Fitting a nanobody to a bacterial carrier domain

How do you hold on to a surface that is part oil and part charge? The site on this carrier domain-containing protein from Marinobacterium is mostly helical, with exposed hydrophobic side chains among acidic ones and an arginine. A binder has to cover the former without cutting the latter off from water or another polar partner.

The target sequence: MNETAKNSEQILAILKRELGNIAPEADLDALEPSLDVREELDIDSFDFVRYIAAVCETLETDVPEQDYIEFSTLERAQRYLLR

The starting nanobody: QVQLVESGGGLVQAGGSLRLSCAASGRTNGILAMGWFRQAQGKEREFVATILWSSGITYYTNSVKGRFTISRDDATNTVYLQMNSLKPEDTAIYYCAAVILRPRLGGTTTYSDLYWGQGTQVTVSS

Backbone model:
Amino acid sequence: MNETAKNSEQILAILKRELGNIAPEADLDALEPSLDVREELDIDSFDFVRYIAAVCETLETDVPEQDYIEFSTLERAQRYLLR
Amino acid sequence: QVQLVESGGGLVQAGGSLRLSCAASGRTNGILAMGWFRQAQGKEREFVATILWSSGITYYTNSVKGRFTISRDDATNTVYLQMNSLKPEDTAIYYCAAVILRPRLGGTTTYSDLYWGQGTQVTVSS
Repeated sequence: MNETAKNSEQILAILKRELGNIAPEADLDALEPSLDVREELDIDSFDFVRYIAAVCETLETDVPEQDYIEFSTLERAQRYLLR
Repeated sequence: QVQLVESGGGLVQAGGSLRLSCAASGRTNGILAMGWFRQAQGKEREFVATILWSSGITYYTNSVKGRFTISRDDATNTVYLQMNSLKPEDTAIYYCAAVILRPRLGGTTTYSDLYWGQGTQVTVSS
């Protein structure tokens, strides 16, 4: 795994970018990191799965399906990926 | 190269049931999830249900919870949508979708491909 990709600021930027690819009309800078991204951006669970897959692709990592819930908010996902 | 072939659509009376099937064929190793979307005439396509392939975890849009059930058969790479208590507002073209993870050349990670079926018409008469 690339250690520079685990920088907290870099991880958040990647999360926002990949989420913006799914929800291109969203104002991701206005999205509160503690709020549920699916509810706030009105994205469905299929797109949620695609978002996680895209993040995993970019970070060259693997996330088990049991851990997808950690991606419900930006801050949870960021914290998960810094482990 | 993956093909998704839906079947099971048709005309049904309100309150009735239909079961949709979608079989994935071709390079199907690595299915992450399969699901169903629908598009009513004059409306945007909307999510209906998805199932995570390894775990069997399911998600549904609120309007179908308790009435629709998604399931899968690993052996045949087939996803099903059992639709009960159908309402006229369920009338739509139903599309199967699949997300398949592919190995990266020279790495230990994957990338994802998205595939769509041709759609099957469901019409619920009142």

Residues are numbered sequentially along each chain, not by an antibody scheme. The structures and binding effects here are a model's presumably reasonable guesses, not measurements. Each trial mutates the best design so far, called the reference, and is compared with it. Mutations are always in the binder.

The first trial combines L32I, T50I, L52A and Y111M. On the target, L32 touches V49 and E65, T50 touches S45, L52 touches V49, E65 and Y68, and Y111 touches E57. Do variant and reference bind about equally?

Prediction: No, the variant binds far worse, with no reliable pose. Shortening L52 could leave a gap, but any of the four mutations may be responsible.

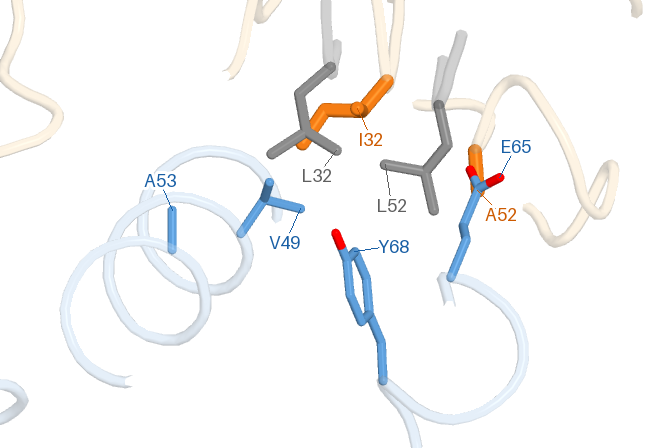
L32I and L52A near the target's V49, A53, E65 and Y68, with old side chains gray, new ones orange and target residues blue. Here and below, any dashes link polar atoms that lie close in one sampled model; the text goes by what most predictions agree on, which may be fewer bonds.

V99, in CDR3, rests against the target's F46 and R50. Does V99S improve binding?

Prediction: No, it binds worse, and its placement is uncertain. A small, polar serine probably makes a poor cover for the phenyl ring.

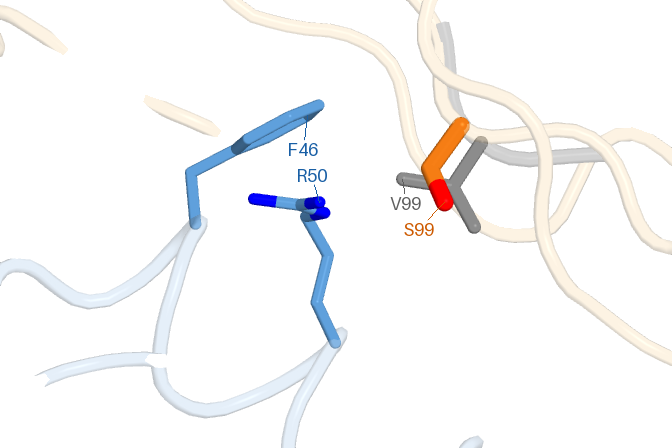
V99S beside the target's F46 and R50.

Next come A97I, V99Q, T109Y and T110N, all in CDR3. A97 and V99 meet the target's F46, with V99 also on R50; T109 meets its E60 and T110 grazes its E57. Does binding go down?

Prediction: Yes, sharply, and no dependable pose emerges. Another polar residue at 99 is a suspect, though not an isolated one.

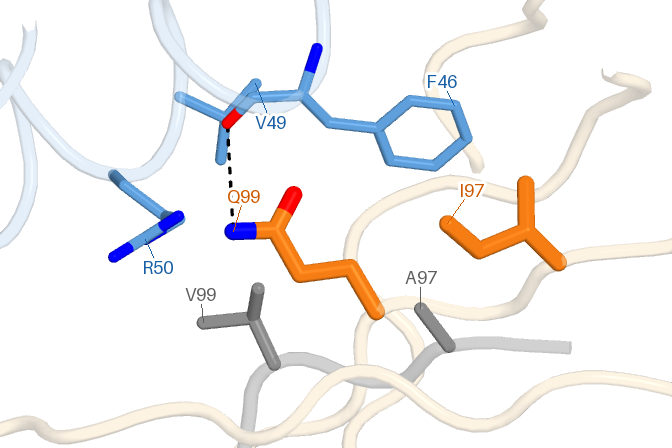
V99Q and A97I with the target's F46, V49 and R50.

A97 offers the target's F46 just a methyl group. Does A97W damage binding?

Prediction: It doesn't; binding is stable, and the reference stays. W97 and the binder's W116 both reach that ring, while L52 leaves the target's V49, among other shifts. Gains and losses may cancel.

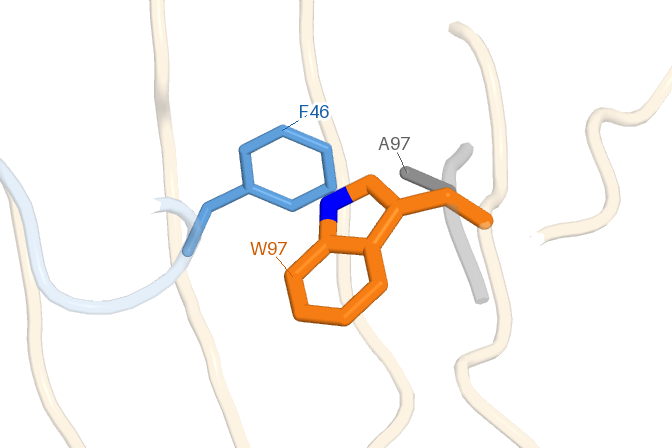
A97W next to the target's F46.

Now take A33D, Y59V, A97V and L114Q. A33 skims the target's F46 and V49, Y59 lies on its S45, A97 on its F46, and L114 on its F46 and R50. Does the set help or hurt?

Prediction: It hurts badly, leaving no trustworthy pose. Adding charge and polarity around a hydrophobic patch is one plausible cause.

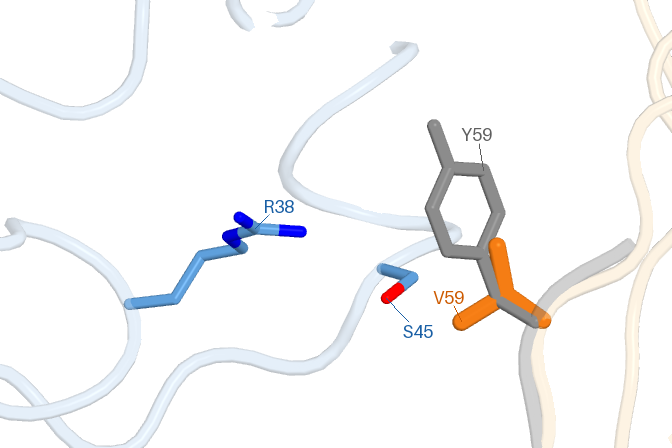
Y59V near the target's R38 and S45, with the variant laid onto the earlier design's pose.

G35, in CDR1, hardly reaches the target's F46. Does the G35A variant bind less well than the reference?

Prediction: No, it binds better and becomes the reference. The added methyl meets the ring, probably filling a small gap, although the binder's S54 loses a backbone hydrogen bond to the target's E65.

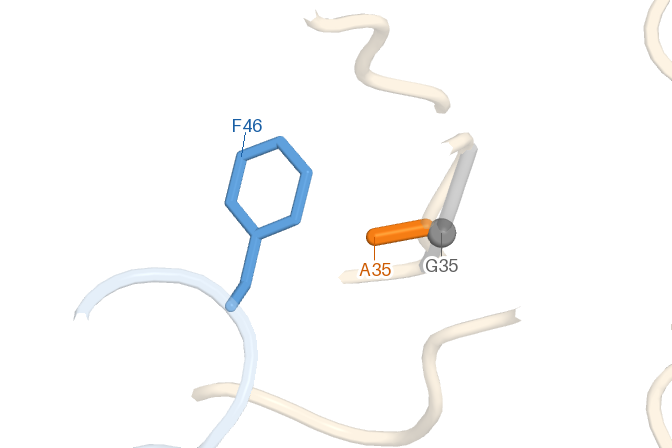
G35A beside the target's F46.

The next set is S54Y, S55N, Y59N and R104K. S54 brushes the target's E65 and S55 hydrogen-bonds to it, Y59 lies on its S45, and R104 forms a salt bridge with its E57. Is binding about equal afterward?

Prediction: No, it is worse. Y54 reaches the target's V49, E65 and Y68, and N59 bonds to the backbone of its S45. However, the hydrogen bonds from position 55 and the salt bridge disappear, which may outweigh those gains.

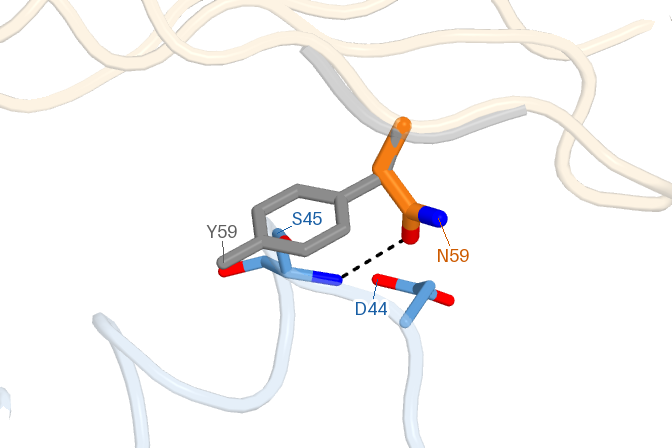
Y59N near the target's D44 and S45, with the old binder laid onto the new pose.

Consider A35G, V99I, R104Y and T108Y. A35 and V99 touch the target's F46, with V99 also on R50; R104 pairs with its E57, and T108 has no steady partner. Does binding go up?

Prediction: No, it falls. I99 adds contact with the target's V49, but G35 scarcely reaches its F46, Y104 cannot form the salt bridge, and Y108 finds no partner. The separate effects can't be untangled here.

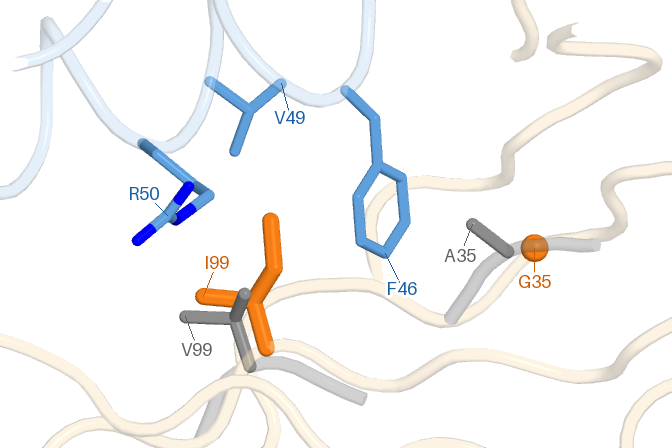
V99I and A35G with the target's F46, V49 and R50.

S55, in CDR2, hydrogen-bonds to the target's E65 through both backbone and side chain. Does binding drop with S55N alone?

Prediction: Yes, a great deal. N55 barely reaches the glutamate, and a new bond from the binder's S54 doesn't make up for it. Asparagine is polar too, but probably has the wrong geometry here.

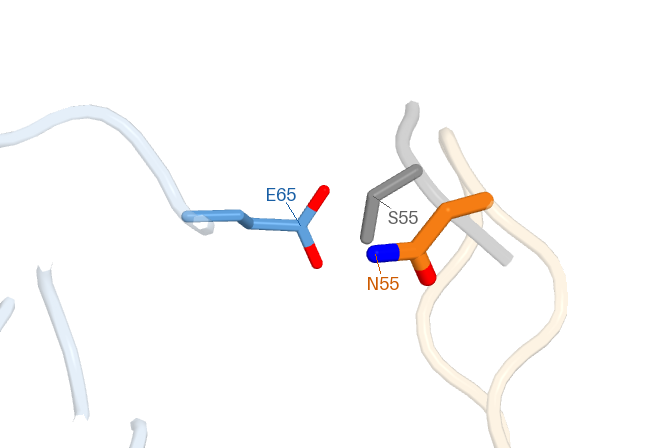
S55N beside the target's E65.

L32, in CDR1, leans on the target's V49. Does L32V damage binding?

Prediction: It does, severely. V32 only grazes the target's V49, E65 and Y68, and the binder's L52 also loses touch with that valine. Leucine's reach seems necessary to close this part of the interface.

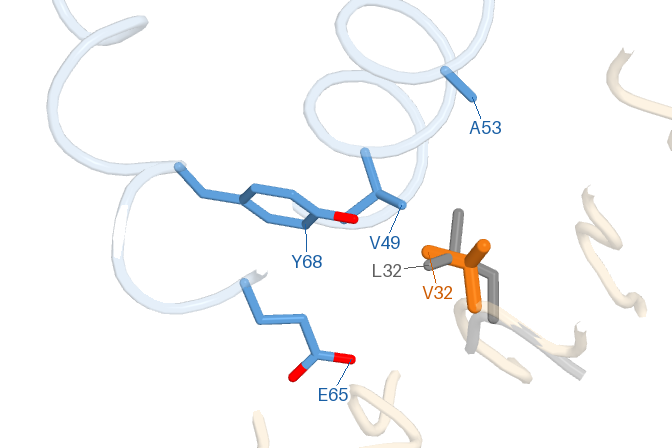
L32V among the target's V49, A53, E65 and Y68.

Back to V99, which sits on the target's F46 and R50. Does V99I on its own help or hurt?

Prediction: It helps, and joins A35 in the reference. I99 keeps those partners and adds the target's V49, while the binder's S54 regains its backbone bond to the target's E65. One extra carbon likely completes the hydrophobic fit.

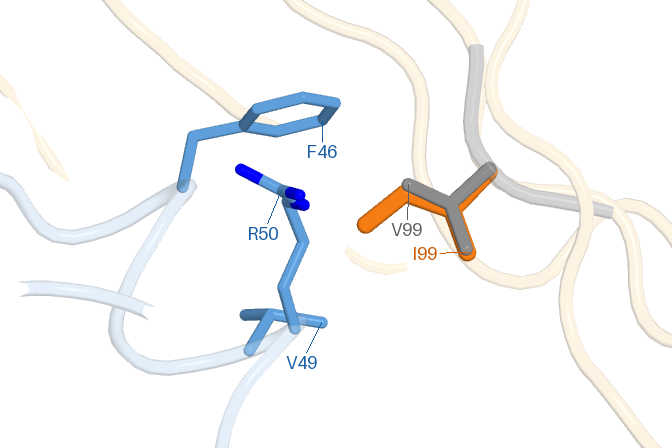
V99I against the target's F46, V49 and R50.

S54 now holds the target's E65 through its backbone. Does the S54K variant bind less well?

Prediction: No, about as well, so the reference is unchanged. K54 keeps the backbone bond and forms no salt bridge, while packing elsewhere reshuffles. Opposite charges need not pair just because they are neighbors.

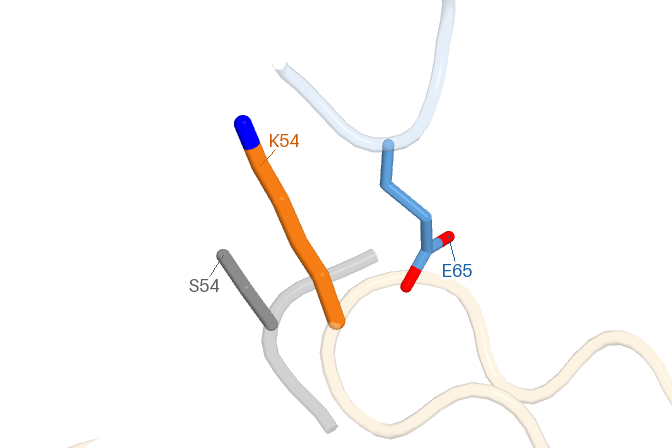
S54K near the target's E65.

Now combine A35G, S54K, S112F and D113Y. A35 touches the target's F46, S54 bonds to its E65, S112 skims its A53 and E57, and D113 has no steady contact. Do variant and reference bind about equally?

Prediction: No, the variant binds better, and all four mutations carry forward. F112 spreads over the target's R50, A53, A54 and E57, and the binder's T50 gains hydrogen bonds to the target's S45 and F46 backbone. G35 gives up most of its contact, K54 keeps its bond, and Y113 has no steady partner. The new ring lying along the helix is a likely contributor, but is never tested alone.

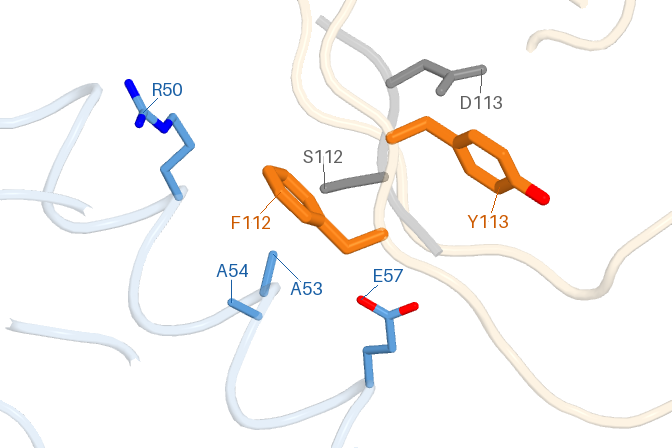
S112F and D113Y with the target's R50, A53, A54 and E57.

A33 now touches the target's V49. Does A33W strengthen binding?

Prediction: No, it weakens it greatly, and the binder finds no convincing pose. There is probably no room for an indole here.

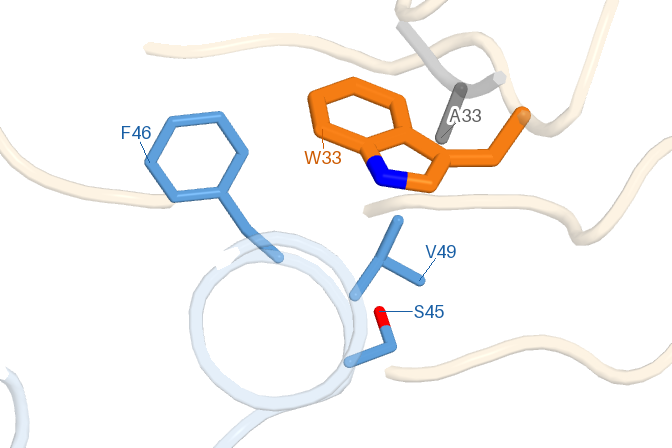
A33W near the target's S45, F46 and V49.

Position 35 is glycine again, just brushing the target's F46. Does binding go down with G35D?

Prediction: Yes, steeply, with no credible pose. A spot that accepted a methyl probably cannot bury a larger, charged group against a phenyl ring.

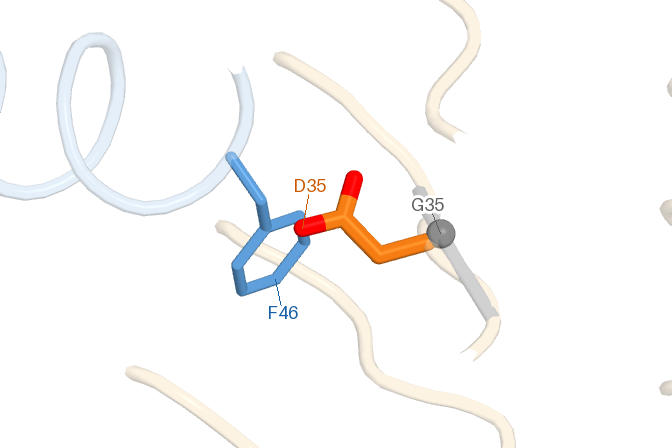
G35D by the target's F46, with the variant laid onto the earlier design's pose.

I99 contacts the target's F46, V49 and R50. Does I99F damage binding?

Prediction: It does, heavily. F99 reaches the target's A53 as well, but the binder's T50 loses its hydrogen bonds and A33 leaves the target's V49. The ring may wedge the surfaces apart despite touching more itself.

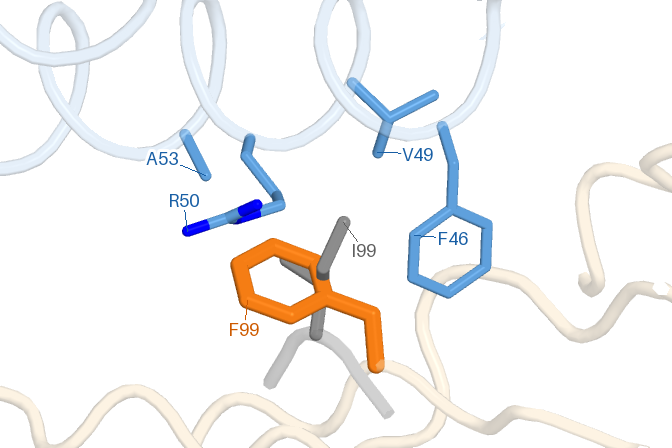
I99F among the target's F46, V49, R50 and A53.

S55 still has its backbone and side-chain bonds to the target's E65. Does S55F help or hurt?

Prediction: It hurts a lot. F55 keeps the backbone bond and lies against the glutamate, but has no hydroxyl to offer, and a new salt bridge from the binder's R104 to the target's E60 doesn't compensate. Together with S55N, this suggests that serine's small size and hydroxyl suit the spot.

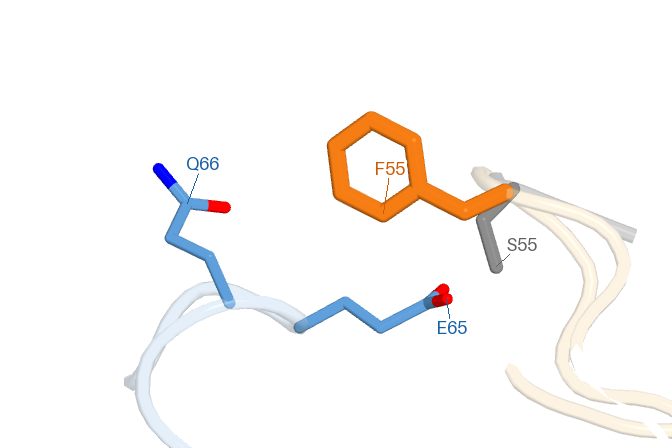
S55F near the target's E65 and Q66.

Take A33L, Y111R, F112S and L114V. On the target, A33 touches V49, Y111 touches E57, F112 covers R50, A53, A54 and E57, and L114 meets F46 and R50. Does this variant bind less well?

Prediction: Yes, less well. R111 and R104 form salt bridges with the target's E57, L33 adds contact with its F46, and V114 keeps its partners, but S112 hardly touches the helix. Losing the aromatic cover may cost more than the charge pairs return, though the mutations aren't separated.

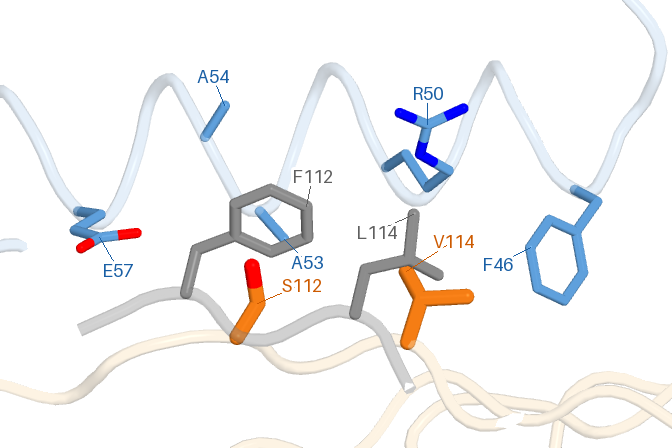
F112S and L114V with the target's F46, R50, A53, A54 and E57.

The best design overall carries S54K, V99I, S112F and D113Y, with position 35 back at glycine. It is predicted to bind far better than the start, with a confidently modelled interface.

The final sequence: QVQLVESGGGLVQAGGSLRLSCAASGRTNGILAMGWFRQAQGKEREFVATILWKSGITYYTNSVKGRFTISRDDATNTVYLQMNSLKPEDTAIYYCAAIILRPRLGGTTTYFYLYWGQGTQVTVSS

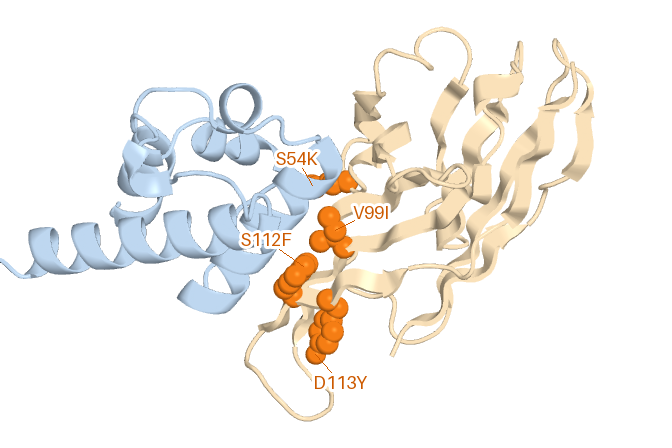
The whole final complex, target pale blue and binder pale orange, with side chains that differ from the start as orange spheres.

What does this target want? The predictions favor a close hydrophobic fit around its F46 and V49, supplied by the binder's L32, A33, F37, F47, A97, I99 and L114. Size matters: isoleucine is the best residue tried at 99, leucine beats valine at 32, and small residues suit 33 and 35, while 97 tolerates tryptophan without benefit.

Around that core, they favor serine at 55 for the target's E65, with the binder's T50 bonding to the target's S45 and L52 resting on its E65 and Y68. A phenylalanine at 112 along the target's helix also looks useful, though the evidence comes only from combined mutations. They argue against polar or charged groups at 99 and 35, large rings at 33 and 99, and giving up the serine at 55.